# Redesigning a nanobody against ribosome-binding factor A

The target is ribosome-binding factor A from unclassified Candidatus Aminicenantes.

Target sequence: MESGRRPKRVANLIKEALGPILVREFQGGGSGLITVTRVEMTADLQTARVYLSFFGGVPEQEVFELIEQRTGYLRKCIASEVKLKYNPHLIFVRDPAPEYERRLDRLMEHLKDEDK

Starting nanobody (the binder), numbered sequentially rather than by an antibody scheme: QVQLQESGGGLVQPGGSLRLSCAASGSISSINYMGWYRQTPGNQRELVATIGSSGSAYYADSLKGRFTISRENAENTVYLQMNSLKPEDTAIYYCKYLAIFPDEPAEVYWGQGTQVTVSS

Modelled complex:
Amino acid sequence: MESGRRPKRVANLIKEALGPILVREFQGGGSGLITVTRVEMTADLQTARVYLSFFGGVPEQEVFELIEQRTGYLRKCIASEVKLKYNPHLIFVRDPAPEYERRLDRLMEHLKDEDK
Amino acid sequence: QVQLQESGGGLVQPGGSLRLSCAASGSISSINYMGWYRQTPGNQRELVATIGSSGSAYYADSLKGRFTISRENAENTVYLQMNSLKPEDTAIYYCKYLAIFPDEPAEVYWGQGTQVTVSS
Repeated sequence: MESGRRPKRVANLIKEALGPILVREFQGGGSGLITVTRVEMTADLQTARVYLSFFGGVPEQEVFELIEQRTGYLRKCIASEVKLKYNPHLIFVRDPAPEYERRLDRLMEHLKDEDK
Repeated sequence: QVQLQESGGGLVQPGGSLRLSCAASGSISSINYMGWYRQTPGNQRELVATIGSSGSAYYADSLKGRFTISRENAENTVYLQMNSLKPEDTAIYYCKYLAIFPDEPAEVYWGQGTQVTVSS
């Protein structure tokens, strides 16, 4: 059985499916300003923690709250697009890291160049 | 089914002001986002501002501070107050309506567009 890779495989399937769904449902199409940055699955594949980043274009706090209120609907959308043995519950989390980490990475890289 | 009626465009001198309005009618969703986009010939439509049913707003970074979006929910109307207009603000301005439903796919509607021309 594909035991060692199933959570990562399922997480990737959910990430790939959920990105376009969120853009369609909460952005009205266009370029993905609402982004699924990562998905973390529980080992039993019953829960997916979905990390979201917002790159503008939407009222972020209001949209995030609406996404949380619509988890049942979003779960149905995933079920219709991804063939999984068990359709996981979704927990949405705002991702605090990607922009902040990118800024820190650029700063640290600049400091290294100065030491050279 | 949602119909959008835009108004308020026109010709204005640099530094001037205009107020665009967009009235939505028909089968109005309880949860919706409305917004303004603009387009110049040969270019893609560019986001200007959006506003949700609660009044939370977002502005494109390059336009922040000069433009204000607001809405009147009782009349399902969104406004764009444009101040300190520049020639580069010349474009067709389109109203967008995003209807959000509990258990159905979201629907997108666009207005016909209204011309804004900033010229000395």

All structures and binding effects here are computed, and only experiments could confirm them.

## Round 1: G52->D and F101->L

For G52->D with F101->L, the model predicts impaired binding. In the starting design, G52 of the binder's CDR2 loop lies just against target P59 and E62, while F101 in CDR3 hydrogen-bonds through its backbone to target R70. The variant has no reliable pose, so its contacts are unknown. A side chain may not fit where glycine sat, but the loss of the aromatic ring could also matter. The starting design remains the parent, the best design so far.

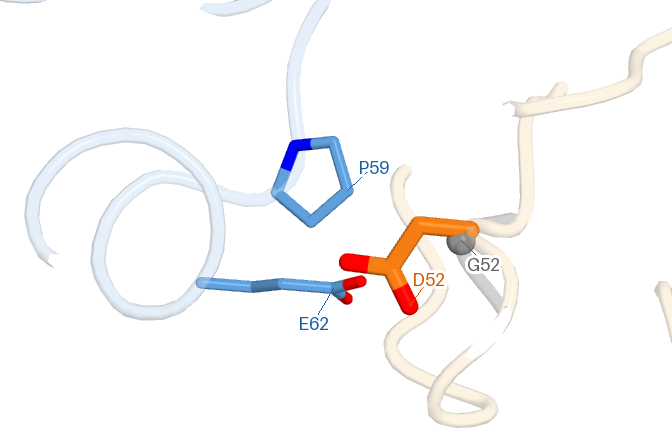
G52->D is overlaid on the parent's pose near target P59 and E62, with the old side chain gray, the new one orange and target residues blue. Only one of the repeated predictions is pictured each time, with dashes for its possible hydrogen bonds; the text follows the consensus of the predictions, so the two can differ.

## Round 2: P105->A

With P105->A in place, binding is expected to decrease relative to the parent. Binder P105, in CDR3, only grazes target E25 and Y73, yet the variant cannot be placed with confidence. Proline restricts the backbone, so it may help by holding the loop in shape. The proline stays.

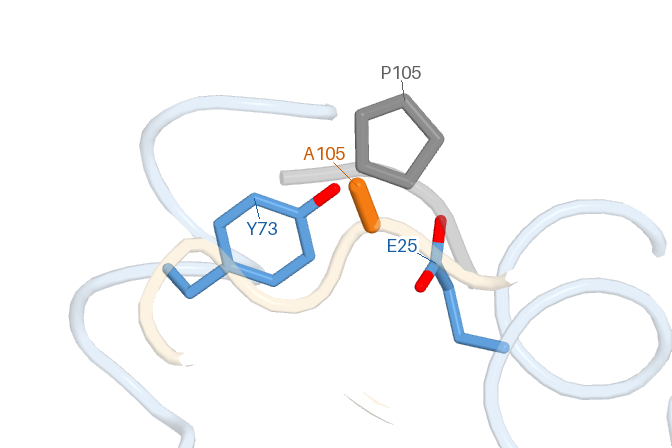
P105->A is laid onto the parent's pose beside target E25 and Y73.

## Round 3: T50->V and L98->M

Here T50->V and L98->M are examined, and together they diminish predicted binding. Binder T50 in CDR2 lightly touches the target loop G57, V58 and P59, while L98 in CDR3 rests against target F26, Q27 and G28. Valine removes a hydroxyl, and methionine replaces a branched side chain with a more flexible one. Either could loosen the fit, but no dependable pose emerges to say which. Neither is kept.

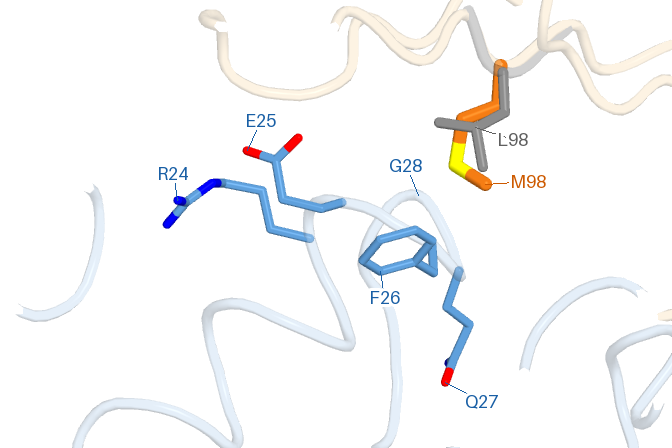
L98->M is superimposed on the parent's pose along target R24 to G28.

## Round 4: G52->F and I100->F

With G52->F and I100->F applied, modelled binding is reduced. In the parent, binder G52 sits near target P59 and E62, and I100 in CDR3 packs against L66 and R70 of a target helix. Both changes add bulk, so crowding is plausible, though the variant's pose is too uncertain to show it. The parent is unchanged.

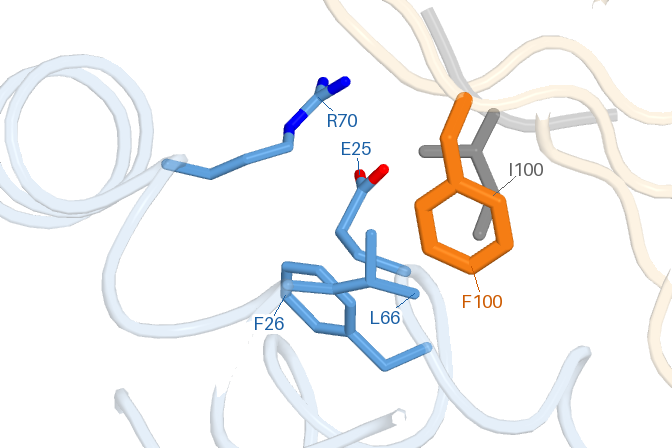
I100->F is shown with target E25, F26, L66 and R70.

## Round 5: S53->R and S54->K

According to the model, S53->R with S54->K likely enhances binding. In CDR2, binder S53 only brushes target E62, and S54 hydrogen-bonds to it. Afterwards, R53 and K54 both bond to E62 through their backbones, and K54 also packs against it and forms a salt bridge with target E65. Binder Y33 gains a hydrogen bond to the backbone of target V63.

Positive charge suits this acidic stretch of helix, and lysine is long enough to reach the second glutamate, although the two changes are not separated here. The pair joins the parent.

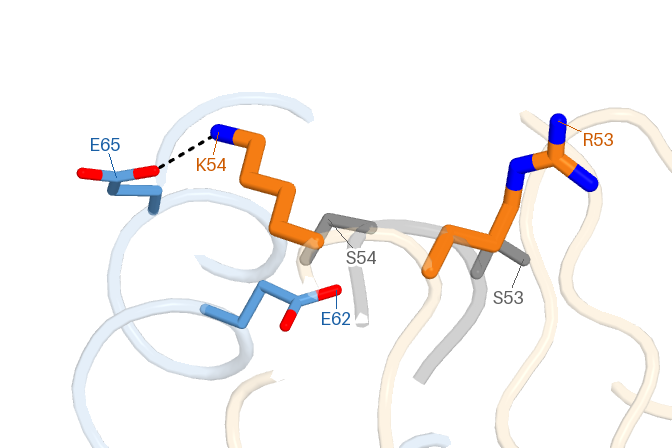
S54->K and S53->R are shown with target E62 and E65.

## Round 6: F101->Y

Swapped into the parent, F101->Y boosts predicted binding. Binder residue 101 keeps its backbone hydrogen bond to target R70, and the added hydroxyl finds no partner on the target. The differences appear at binder Y33 in CDR1, which trades its bond to the backbone of target V63 for one to the backbone of F26, and gains packing against target F26 and V58. The binder may settle a little differently, but the local contacts do not explain the gain. Y101 is carried forward.

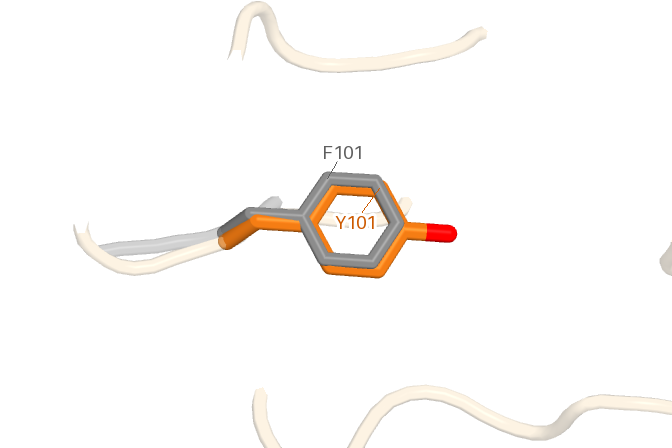
F101->Y is shown, with no target residue near enough to be drawn.

## Round 7: I100->F

For I100->F alone, the model gives essentially unaltered binding. Binder I100 packs against target R70 in this parent, whereas phenylalanine packs against target F26 and L66. One set of contacts apparently substitutes for the other, and I100 stays. This tolerance points to G52->F as the likelier problem in round 4, although the parent has since changed.

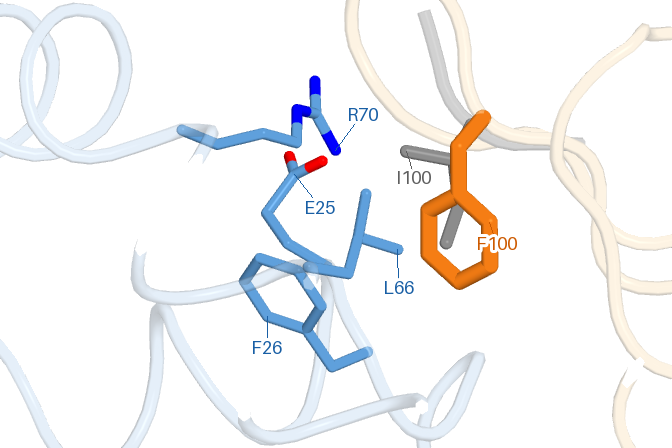
I100->F is shown among target E25, F26, L66 and R70.

## Round 8: G52->R and L98->Y

Once G52->R and L98->Y are introduced, binding is expected to fall far below the parent's. Binder G52 skims target P59 and E62, and L98 packs against target F26 and Q27, but the variant has no trustworthy pose. Acidic, aromatic and basic residues at position 52 have now all accompanied losses, which suggests a lack of room whatever the charge. Each came with a second change, however, and tyrosine may itself be too large at 98. Both changes are dropped.

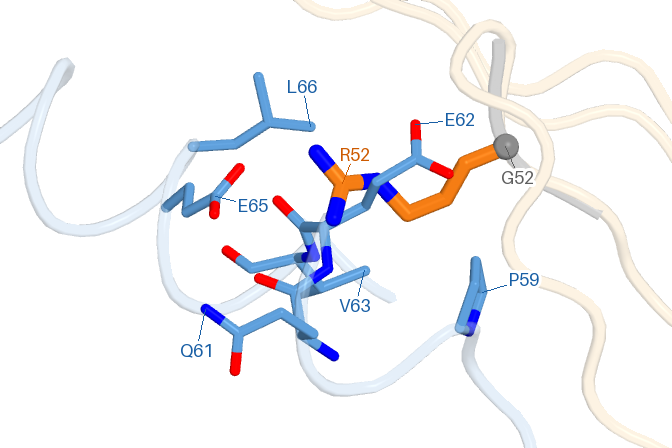
G52->R is overlaid on the parent's pose near target P59, Q61, E62, V63, E65 and L66.

## Round 9: I31->L and E104->G

Here I31->L and E104->G are examined, and predicted binding is enhanced. In CDR1, binder L31 packs against target L66 just as isoleucine does. In CDR3, G104 preserves the backbone hydrogen bond to target R70, so that bond does not need the glutamate side chain. Binder I100 also gains packing against target F26. Leucine may fit better, or glycine may let CDR3 relax, but the contacts do not settle which. Both enter the parent.

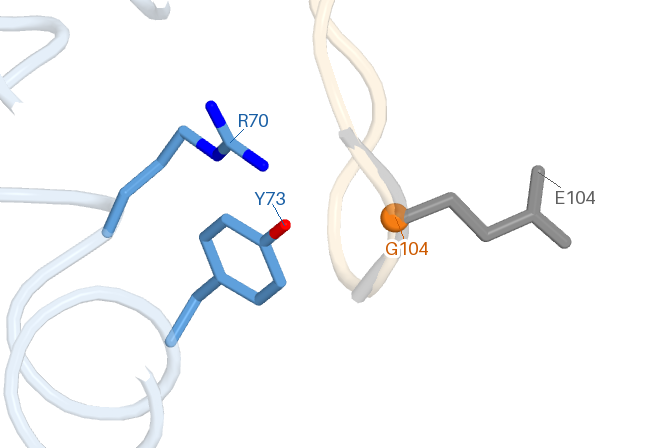
E104->G is shown with target R70 and Y73.

## Round 10: P102->R and A106->S

With P102->R and A106->S applied to CDR3, computed binding improves. Binder P102 makes only glancing contact with target R70 and Y73, whereas arginine hydrogen-bonds to target Q69. Binder A106 already packs against target E25 and bonds to it through its own backbone. Serine keeps both contacts and adds hydrogen bonds to the side chain and backbone of E25 and to target R70.

A hydroxyl can both donate and accept hydrogen bonds, which suits a spot between an acidic and a basic residue. Both changes add polar contacts, so the credit cannot be divided, and both are kept.

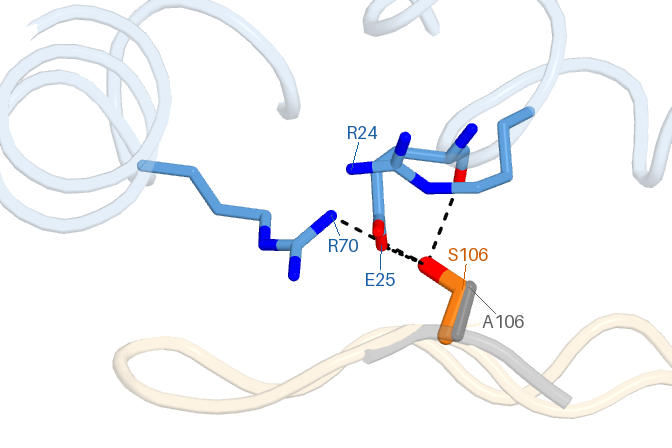
A106->S is shown with target R24, E25 and R70.

## Round 11: E107->K

From what the model says, E107->K likely has little effect on binding. Neither glutamate nor lysine at this CDR3 position makes a lasting contact with the target, which probably explains why reversing the charge matters so little. The parent retains E107.

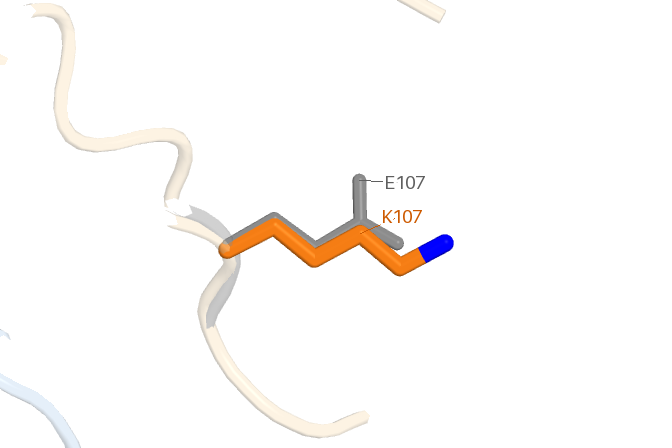
E107->K is shown, with no target residue close enough to appear.

## Round 12: K54->S and S56->R

Swapped into the parent, K54->S and S56->R severely impair predicted binding. Binder K54 and S56 each pack against target E62 and bond to it through the backbone, and K54 supplies the salt bridge to target E65. The variant cannot be positioned reliably. Serine cannot form that bridge, but it was compatible with the starting pose, so a bulky arginine at 56 may add to the damage. Neither change is adopted.

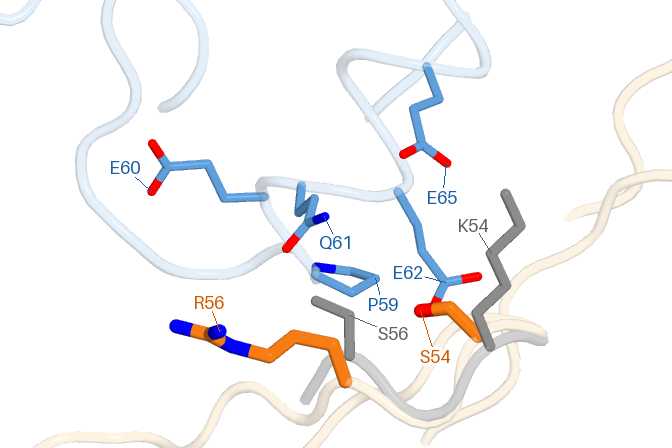
S56->R and K54->S are laid onto the parent's pose near target P59, E60, Q61, E62 and E65.

## Round 13: Y101->V and P105->A

For Y101->V with P105->A, the model predicts greatly impaired binding. Binder Y101 bonds through its backbone to target R70, and P105 lies lightly against target E25, R70 and Y73. No convincing pose is found for the variant. P105->A was already unfavorable alone, and valine, which branches close to the backbone, may disturb CDR3 further. The parent stands.

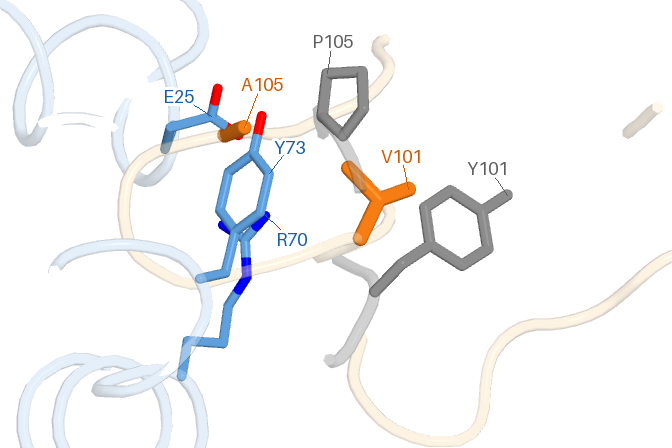
P105->A and Y101->V are superimposed on the parent's pose by target E25, R70 and Y73.

## Round 14: Y33->L

Once Y33->L is made, binding is expected to increase relative to the parent. Binder Y33 hydrogen-bonds to the backbone of target F26 and packs against target V58, P59 and V63. Leucine gives up the hydrogen bond and packs against target V63 and L66, a nonpolar patch of helix.

CDR2 adjusts too. Binder Y58 gains packing against target V58 and P59, and binder S56 gains a hydrogen bond to target E62, while binder G55 loses its backbone bond to that residue. The smaller side chain may let these surfaces fit more closely, outweighing the lost bonds. L33 joins the parent.

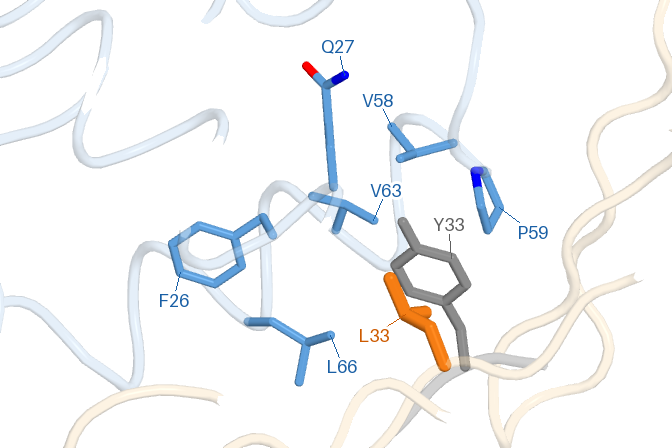
Y33->L is shown with target F26, Q27, V58, P59, V63 and L66.

## Round 15: V108->T

Here V108->T is examined, and predicted binding is about the same. Binder V108 in CDR3 packs against target G28, while the similarly shaped but more polar threonine only grazes it. This contact seems to contribute little. V108 stays.

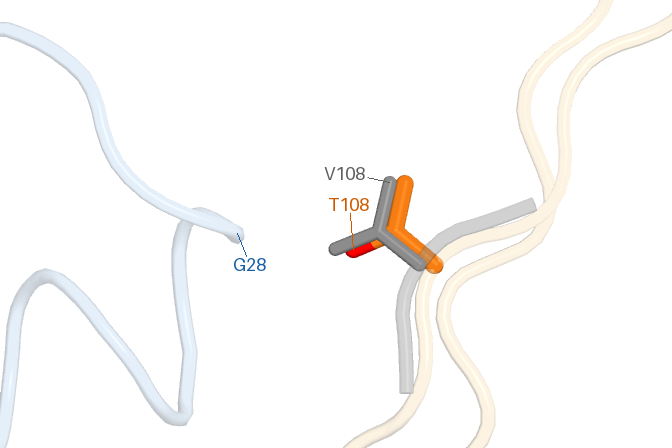
V108->T is shown next to target G28.

## Round 16: R53->S and G55->F

With R53->S and G55->F applied, modelled binding is maintained. Binder S53 keeps the backbone hydrogen bond to target E62, and F55, like glycine, hardly touches that glutamate. Binder S56 picks up packing against target P59. The new ring apparently finds little to grip, and the parent is retained.

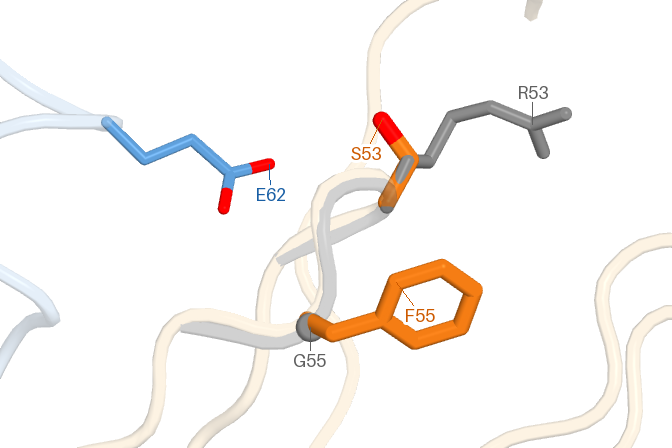
R53->S and G55->F are shown with target E62.

## Round 17: S56->N

The model suggests that S56->N leaves binding much as it is. Binder S56 packs against target E62 and bonds to it through both backbone and side chain. Asparagine keeps only side-chain hydrogen bonding, which seems sufficient from a small polar residue here. S56 remains.

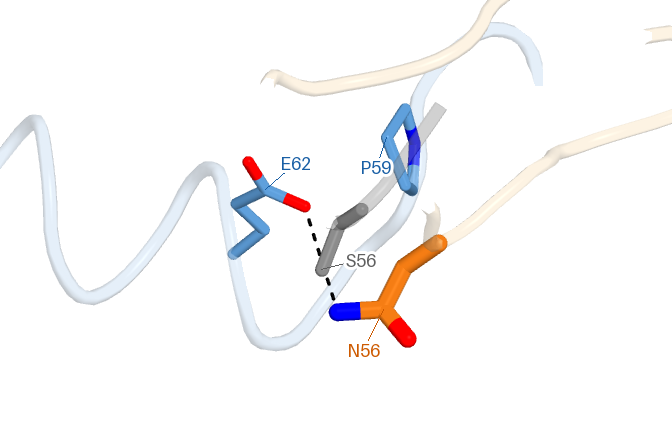
S56->N is shown with target P59 and E62.

## Round 18: R53->S

Swapped into the parent alone, R53->S does not appreciably alter predicted binding. The binder's backbone bond to target E62 persists, and binder S56 again gains packing against target P59. Arginine is thus dispensable in this parent, which hints that K54 mattered more in round 5. The comparison with round 16 also suggests that G55->F is roughly neutral. The parent keeps R53.

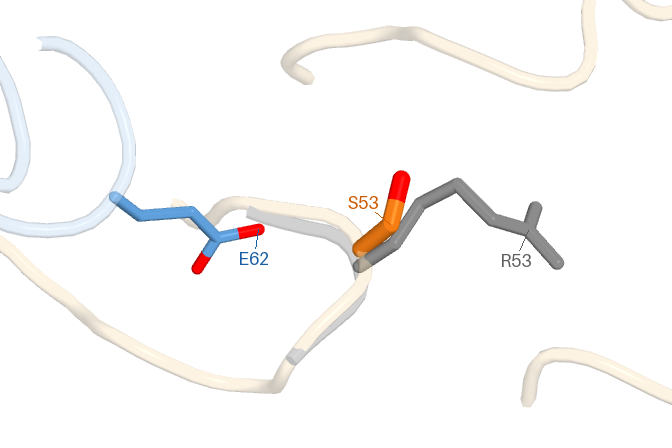
R53->S is shown beside target E62.

## The resulting design

The best design is the parent established in round 14: QVQLQESGGGLVQPGGSLRLSCAASGSISSLNLMGWYRQTPGNQRELVATIGRKGSAYYADSLKGRFTISRENAENTVYLQMNSLKPEDTAIYYCKYLAIYRDGPSEVYWGQGTQVTVSS

It carries I31->L, Y33->L, S53->R, S54->K, F101->Y, P102->R, E104->G and A106->S. It is predicted to bind far better than the starting nanobody, and its interface is modelled with confidence.

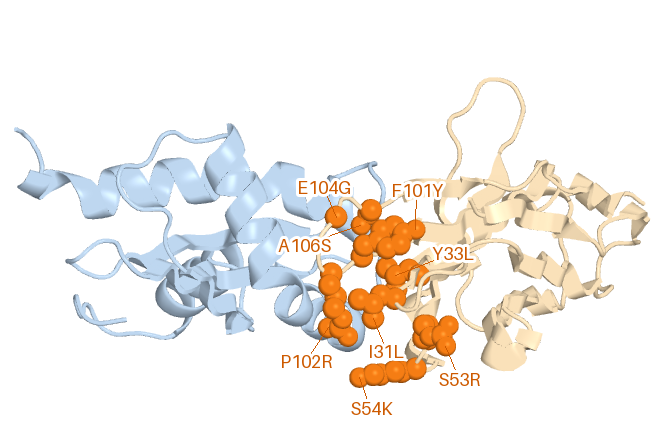
The whole final complex is shown with the target pale blue, the binder pale orange and the side chains that differ from the start as orange spheres.

## What this target wants from a binder

The predictions favor compact nonpolar side chains against target V63 and L66, supplied by binder L31 and L33. Binder Y58 covers the neighboring target loop from G56 to P59, with binder L47 and T50 also meeting G57. At target E62 and E65, the favored arrangement combines backbone hydrogen bonds from CDR2 with a lysine at binder position 54 and a small polar residue at 56.

In CDR3, the models favor leucine at 98 against target F26 and Q27, isoleucine or phenylalanine at 100, tyrosine at 101 and proline at 105. The backbones of binder Y101 and G104 hold target R70, while R102 reaches target Q69 and the small hydroxyl side chain of S106 links target E25 and R70. Binder positions 53, 55, 107 and 108 tolerate the substitutions tried, with no predicted gain.

The clearest change to avoid is P105->A, which lowers predicted binding by itself. The predictions also argue against replacing binder G52 or L98, trading T50 for valine, removing the aromatic ring at 101, or giving up K54 while placing arginine at 56, though these warnings all rest on paired changes.